Our starting design was a 78-residue minibinder that laid its third and fourth helices against a glutaredoxin from Actinomycetes.

The target: MEPRVTFYSRQGCHLCDEARLVLEKVVGDDYTEVDIDADEELRERFTNEVPVTYVDGKQHDFWRVSEERLRAALARSPE

The starting binder: SSKLFKKLVRLIIRLLKSLSPEQAANEFLEEVIKHGLSRRRIMSILREAYKQAPDDDKFMDFAVDFMDLYKEYLEANQ

On the binder's helix 3, Met43, Arg47 and Tyr50 gathered around target Trp63, while Arg39 formed a salt bridge with target Glu49. On helix 4, Met60, Ala63 and Val64 covered target Phe62, and Asp57 and Asp61 paired with target Arg64 and Arg69, respectively. Every structure and change in binding here was computed, not measured.

## Positions 39 and 64

Following the mutation of arginine 39 to asparagine and valine 64 to alanine, the binder was predicted to bind far more weakly. It could not be placed reliably on the target. Asparagine lacks the charge that had engaged target Glu49, and alanine offers less surface to target Phe62, so either could have been responsible.

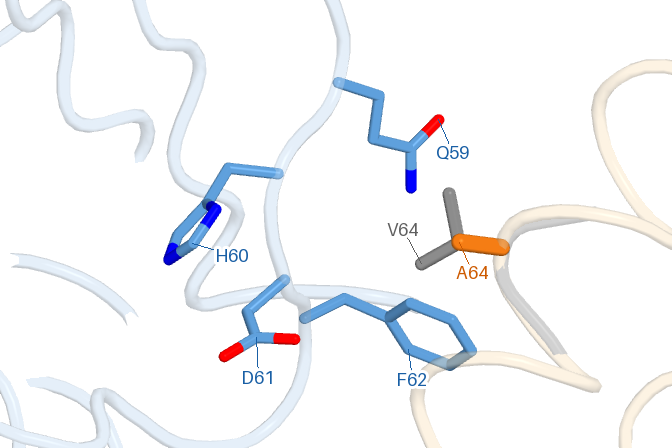
Valine 64 to alanine, overlaid on the earlier pose, with the old side chain gray, the new one orange and target Gln59 through Phe62 blue. The close-ups each come from a single predicted structure, whose polar contacts are dashed; a bond that most other predictions lack is treated as absent in the text.

## Positions 47 and 67

The candidate with arginine 47 to tyrosine and methionine 67 to tyrosine was a weaker predicted binder than the running best. Tyr47 touched target Leu15 and Trp63, but arginine's hydrogen bond to the backbone of target Asn48 was gone. Tyr67 reached target Gln59, while binder Asp57 lost a backbone hydrogen bond to target Arg69. Perhaps the new packing did not repay those losses.

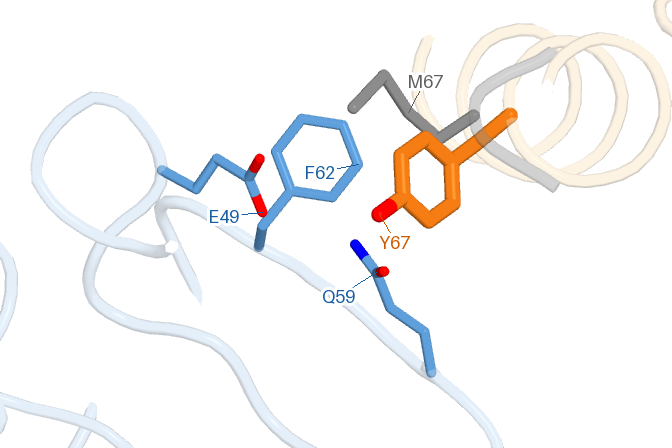
Methionine 67 to tyrosine, with target Glu49, Gln59 and Phe62.

## Positions 46 and 57

The computed verdict on leucine 46 to valine with aspartate 57 to tryptophan: binding worsened. No dependable pose emerged. Leu46 had only grazed target Trp63, so we might suspect position 57, where a bulky neutral ring replaced the acid facing target Arg64.

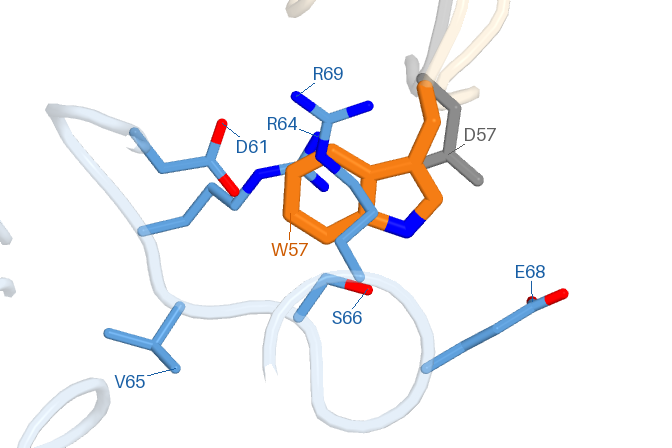
Aspartate 57 to tryptophan, overlaid on the earlier pose near target Arg64, Glu68 and Arg69.

## Positions 47 and 57

After arginine 47 to glycine and aspartate 57 to glycine, modelled binding was weaker, and the binder's placement was uncertain. The side chains that had met target Asn48, Trp63 and Arg64 were gone, and glycine may also have loosened both helices.

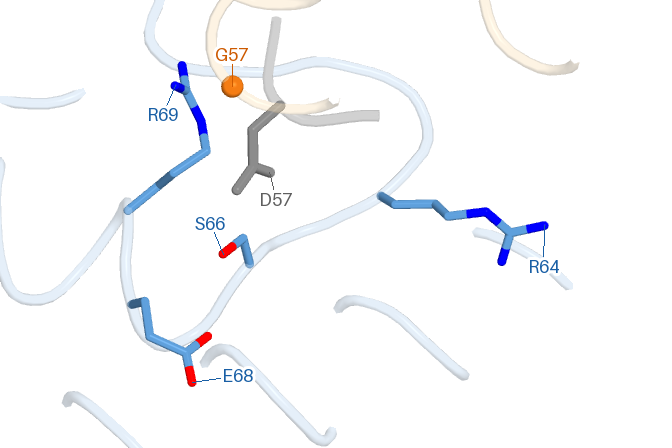
Aspartate 57 to glycine, with target Arg64 and Arg69.

## Positions 39 and 64 again

Arginine 39 to lysine with valine 64 to isoleucine made a stronger predicted binder than the running best. Lysine preserved the salt bridge to target Glu49. Isoleucine, one carbon larger than valine, stayed on target Phe62 and also reached Gln59. Binder Met67 settled against target Glu49, although Asp57 lost its backbone hydrogen bond. Fuller packing plausibly helped, and both mutations were carried forward.

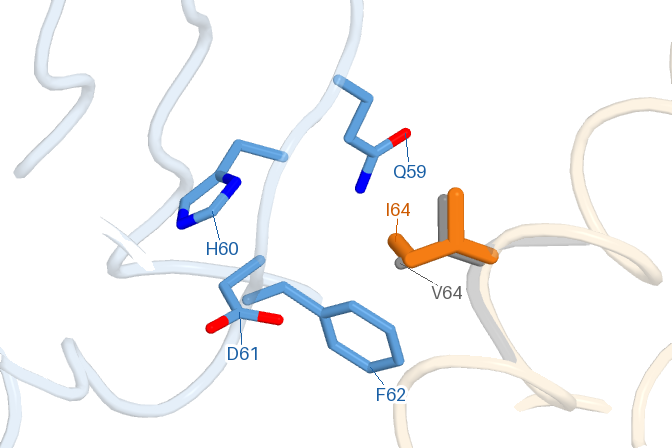
Valine 64 to isoleucine, with target Gln59 through Phe62.

## Positions 56 and 64

For aspartate 56 to asparagine with isoleucine 64 to alanine, the prediction was that binding worsened sharply. There was no trustworthy pose to inspect. Asp56 had been marginal to the interface, whereas Ile64 had rested on target Gln59 and Phe62, again suggesting that alanine was too small.

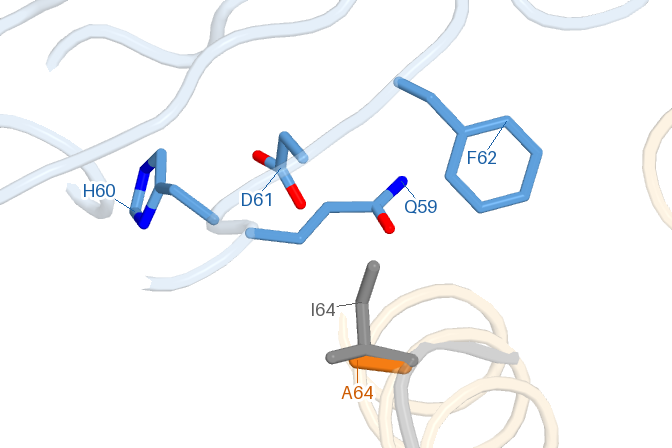
Isoleucine 64 to alanine, overlaid on the earlier pose beside target Gln59 through Phe62.

## Positions 50 and 61

Following tyrosine 50 to isoleucine and aspartate 61 to tyrosine, the binder was expected to bind much more weakly. Ile50 still touched target Trp63, but Tyr61 merely leaned on target Arg69, where aspartate had paired charges. Target Arg64 also switched its salt bridge from binder Asp57 to Asp56. Losing the acid at 61, the ring at 50, or both probably hurt.

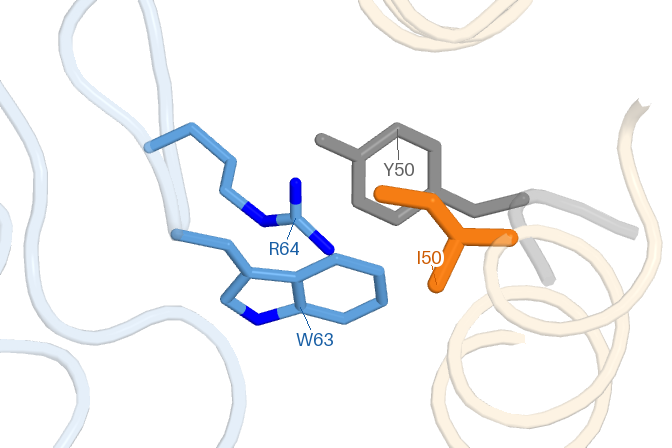
Tyrosine 50 to isoleucine, with target Trp63 and Arg64.

## Positions 47 and 64

The candidate with arginine 47 to serine and isoleucine 64 to lysine was modelled as a far weaker binder than the running best. Its pose was unresolved. Serine was probably too short to replace arginine against target Asn48 and Trp63, and lysine brought a charge where hydrocarbon had met target Phe62.

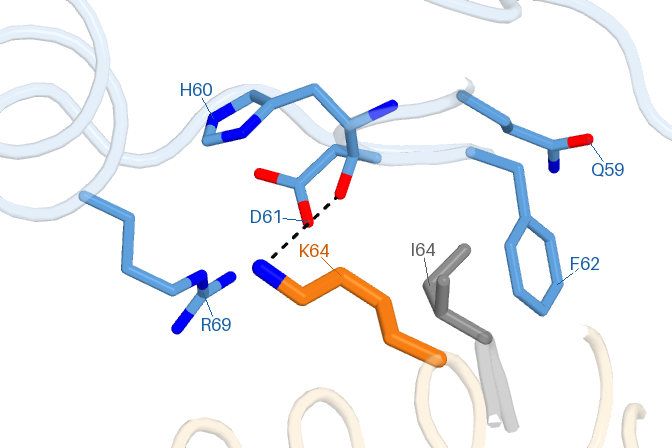
Isoleucine 64 to lysine, with target Gln59 through Phe62 and Arg69.

## Positions 56 and 57

The verdict on aspartate 56 to glutamate with aspartate 57 to glutamate: predicted binding worsened. Yet Glu56 gained a salt bridge to target Arg64, and Glu57 bridged both Arg64 and Arg69 of the target. Binder Meth60's neighbourhood changed too, as that methionine lost contact with target Trp63. That loss, or the cost of ordering longer side chains, may have outweighed the added charge pairs.

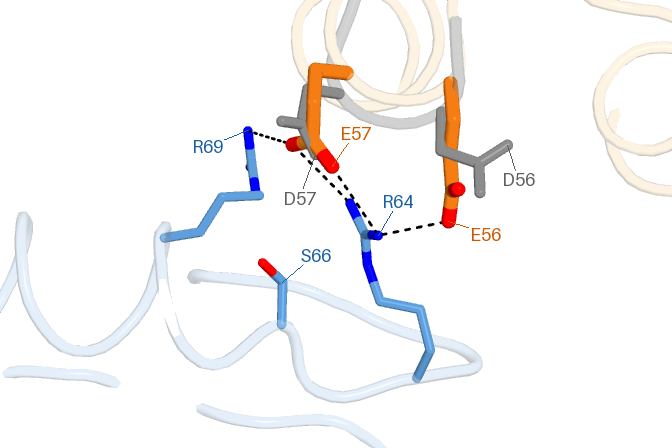
Aspartates 56 and 57 to glutamate, with target Arg64, Ser66 and Arg69.

## Positions 57 and 67

After aspartate 57 to tryptophan and methionine 67 to tyrosine, computed binding was far weaker, with no convincing arrangement of the complex. Asp57 had paired with target Arg64, and Met67 had lain against target Glu49. Both mutations had appeared in weaker candidates before, but never alone, so their effects could not be separated.

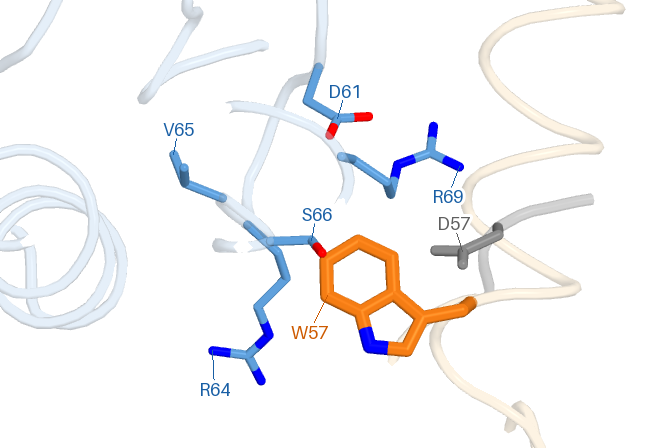
Aspartate 57 to tryptophan, with target Asp61, Arg64 and Arg69.

## Positions 43 and 71

Methionine 43 to phenylalanine with lysine 71 to arginine gave a stronger predicted binder than the running best. Phe43 touched the same target residues as methionine, Asn48, Glu49 and Trp63, but its rigid ring may have fitted them better. Arg71 hydrogen-bonded to target Gln59, where lysine had held no steady contact, though it sat near the like-charged target Arg45. Binder Lys39 lost its salt bridge. Both mutations were kept.

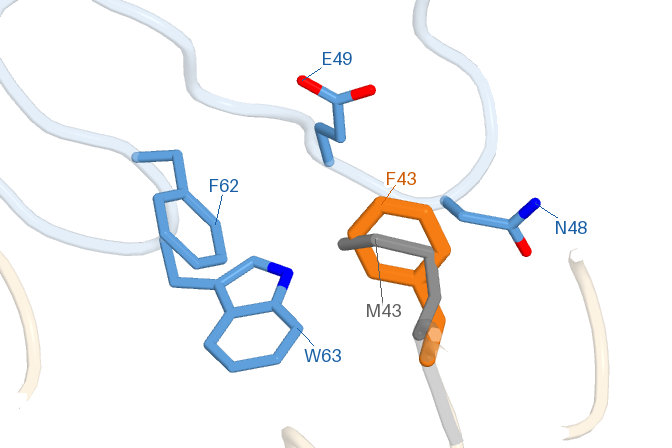
Methionine 43 to phenylalanine, with target Asn48, Glu49, Phe62 and Trp63.

## Positions 43 and 56

For phenylalanine 43 to asparagine with aspartate 56 to glutamine, the computed verdict was much worse binding. Position 56 still only brushed target Arg64. The small, polar Asn43 kept target Asn48 but let go of Glu49 and Trp63, making it the likelier cause. Binder Ile64 and Arg71 also parted from target Gln59.

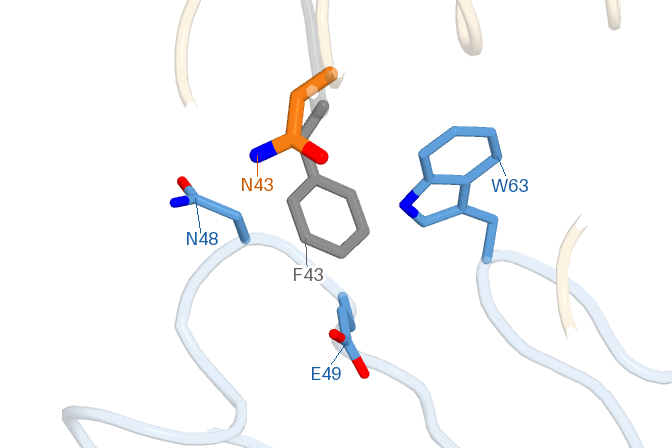
Phenylalanine 43 to asparagine, with target Asn48, Glu49 and Trp63.

## Positions 49 and 70

Following alanine 49 to valine and tyrosine 70 to tryptophan, the binder was predicted to bind more strongly. Neither position touched the target consistently, before or after. Binder Met60 gained packing against target Asp61, while Arg71 lost its hydrogen bond. The contacts did not really explain the gain, though the larger side chains may have steadied the binder's fold. This became the running best.

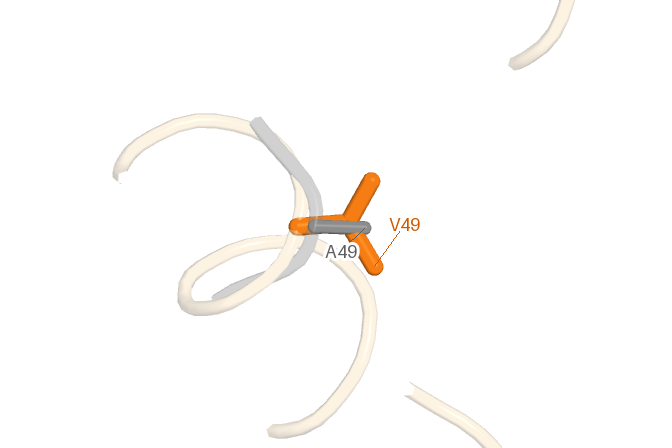
Alanine 49 to valine, with no target residue near enough to draw.

## Positions 57 and 64

Aspartate 57 to serine with isoleucine 64 to methionine produced a far weaker modelled binder than the running best. Serine gave up both target Arg64 and Arg69. Methionine spread more widely than isoleucine, across target Gln59 through Phe62, but apparently this flexible chain either fitted less well or could not offset the missing salt bridge.

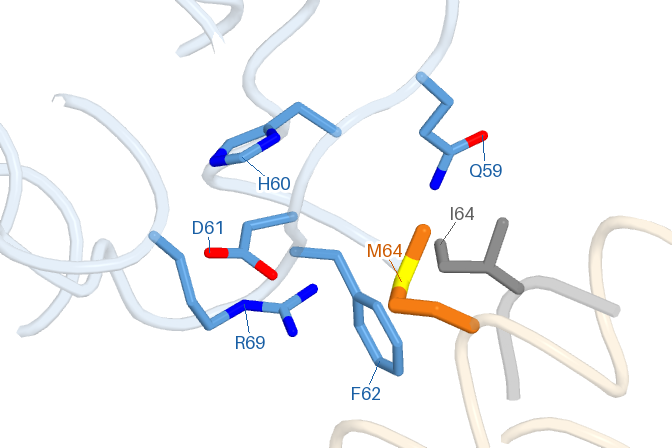
Isoleucine 64 to methionine, with target Gln59 through Phe62 and Arg69.

## Positions 56 and 60

The prediction for aspartate 56 to serine with methionine 60 to glutamine: binding worsened. Position 56 remained peripheral. Gln60 retained methionine's contacts with target Asp61, Phe62 and Arg64, even adding a hydrogen bond to the Phe62 backbone. Taking a polar amide out of water may have cost more than that bond returned.

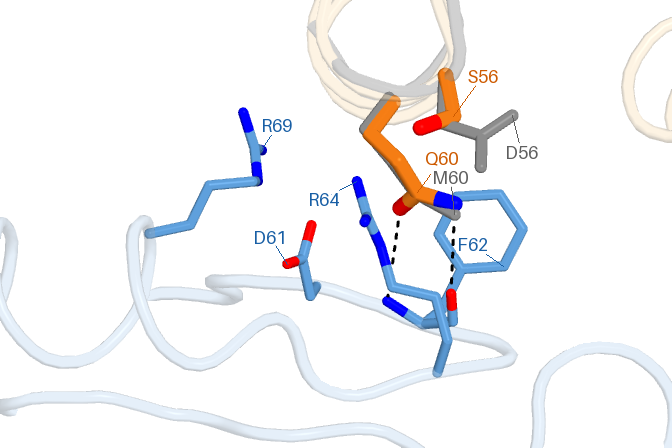
Methionine 60 to glutamine and aspartate 56 to serine, with target Asp61, Phe62, Arg64 and Arg69.

## Positions 46 and 57 again

After leucine 46 to valine and aspartate 57 to asparagine, the binder was expected to bind far more weakly. Val46 now packed against target Trp63, and Asn57 still touched target Arg69, but the salt bridge to target Arg64 vanished. Because asparagine is nearly aspartate's shape, this pointed to the charge, although valine could have contributed.

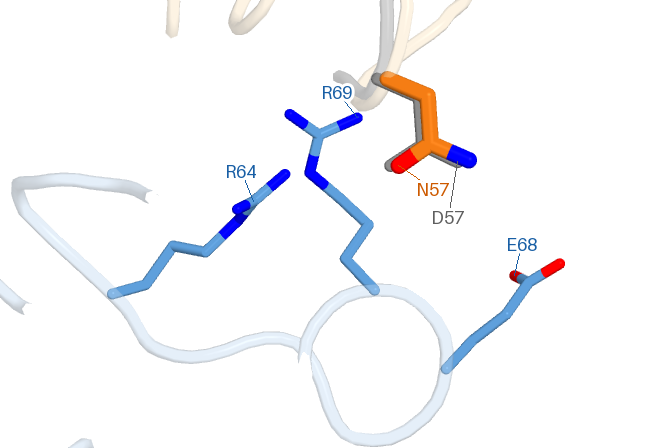
Aspartate 57 to asparagine, with target Arg64, Glu68 and Arg69.

## Positions 43 and 64

The candidate with phenylalanine 43 to leucine and isoleucine 64 to threonine was a much weaker predicted binder than the running best. Leu43 kept target Glu49 but lost Asn48 and Trp63, and the smaller, polar Thr64 withdrew from target Gln59 and Phe62. Binder Lys39 regained its salt bridge, seemingly too little compensation for thinner packing on both aromatic rings.

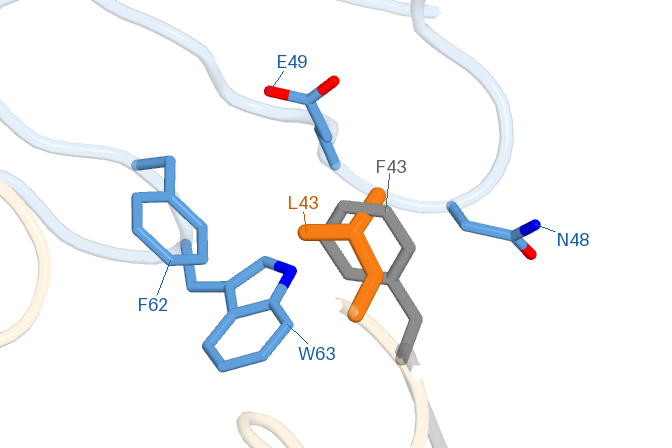
Phenylalanine 43 to leucine, with target Asn48, Glu49, Phe62 and Trp63.

## What this target wanted

The best design overall was the one that added Val49 and Trp70 to the earlier Lys39, Ile64, Phe43 and Arg71. Its predicted binding was far better than the start's, and its interface was modelled with confidence.

Its sequence: SSKLFKKLVRLIIRLLKSLSPEQAANEFLEEVIKHGLSKRRIFSILREVYKQAPDDDKFMDFAIDFMDLWREYLEANQ

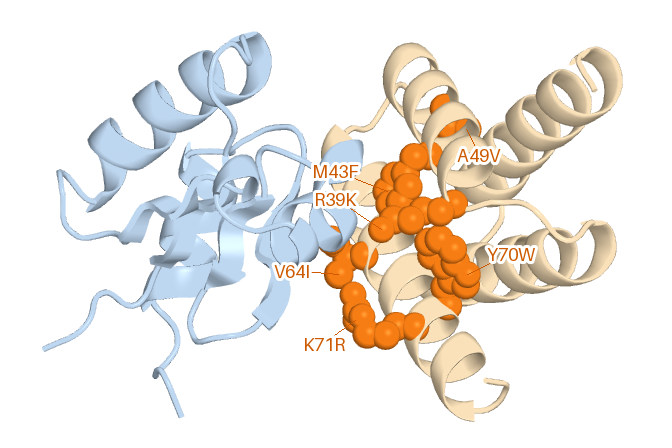
The final complex, with the target pale blue, the binder pale orange and the side chains changed from the start as orange spheres.

Since the mutations came in pairs, our lessons about single positions remained inferences. The predictions favored close hydrophobic cover for target Phe62 and Trp63. On the binder, that meant phenylalanine at 43, joining Arg47, Tyr50 and Phe59 around the tryptophan. It also meant branched, nonpolar isoleucine at 64, joining Met60, Ala63 and Met67 around the target's phenylalanine. Beside that patch, they favored short acids, binder Asp57 and Asp61, facing target Arg64 and Arg69. The salt bridge from binder position 39 appeared dispensable.

They disfavored small, polar or charged residues at 64, leucine or asparagine at 43, a polar residue at 60, and every replacement tried at 57, even glutamate. Extra contacts alone were no guarantee: the predictions favored keeping both target rings covered and target Arg64 and Arg69 paired with aspartates.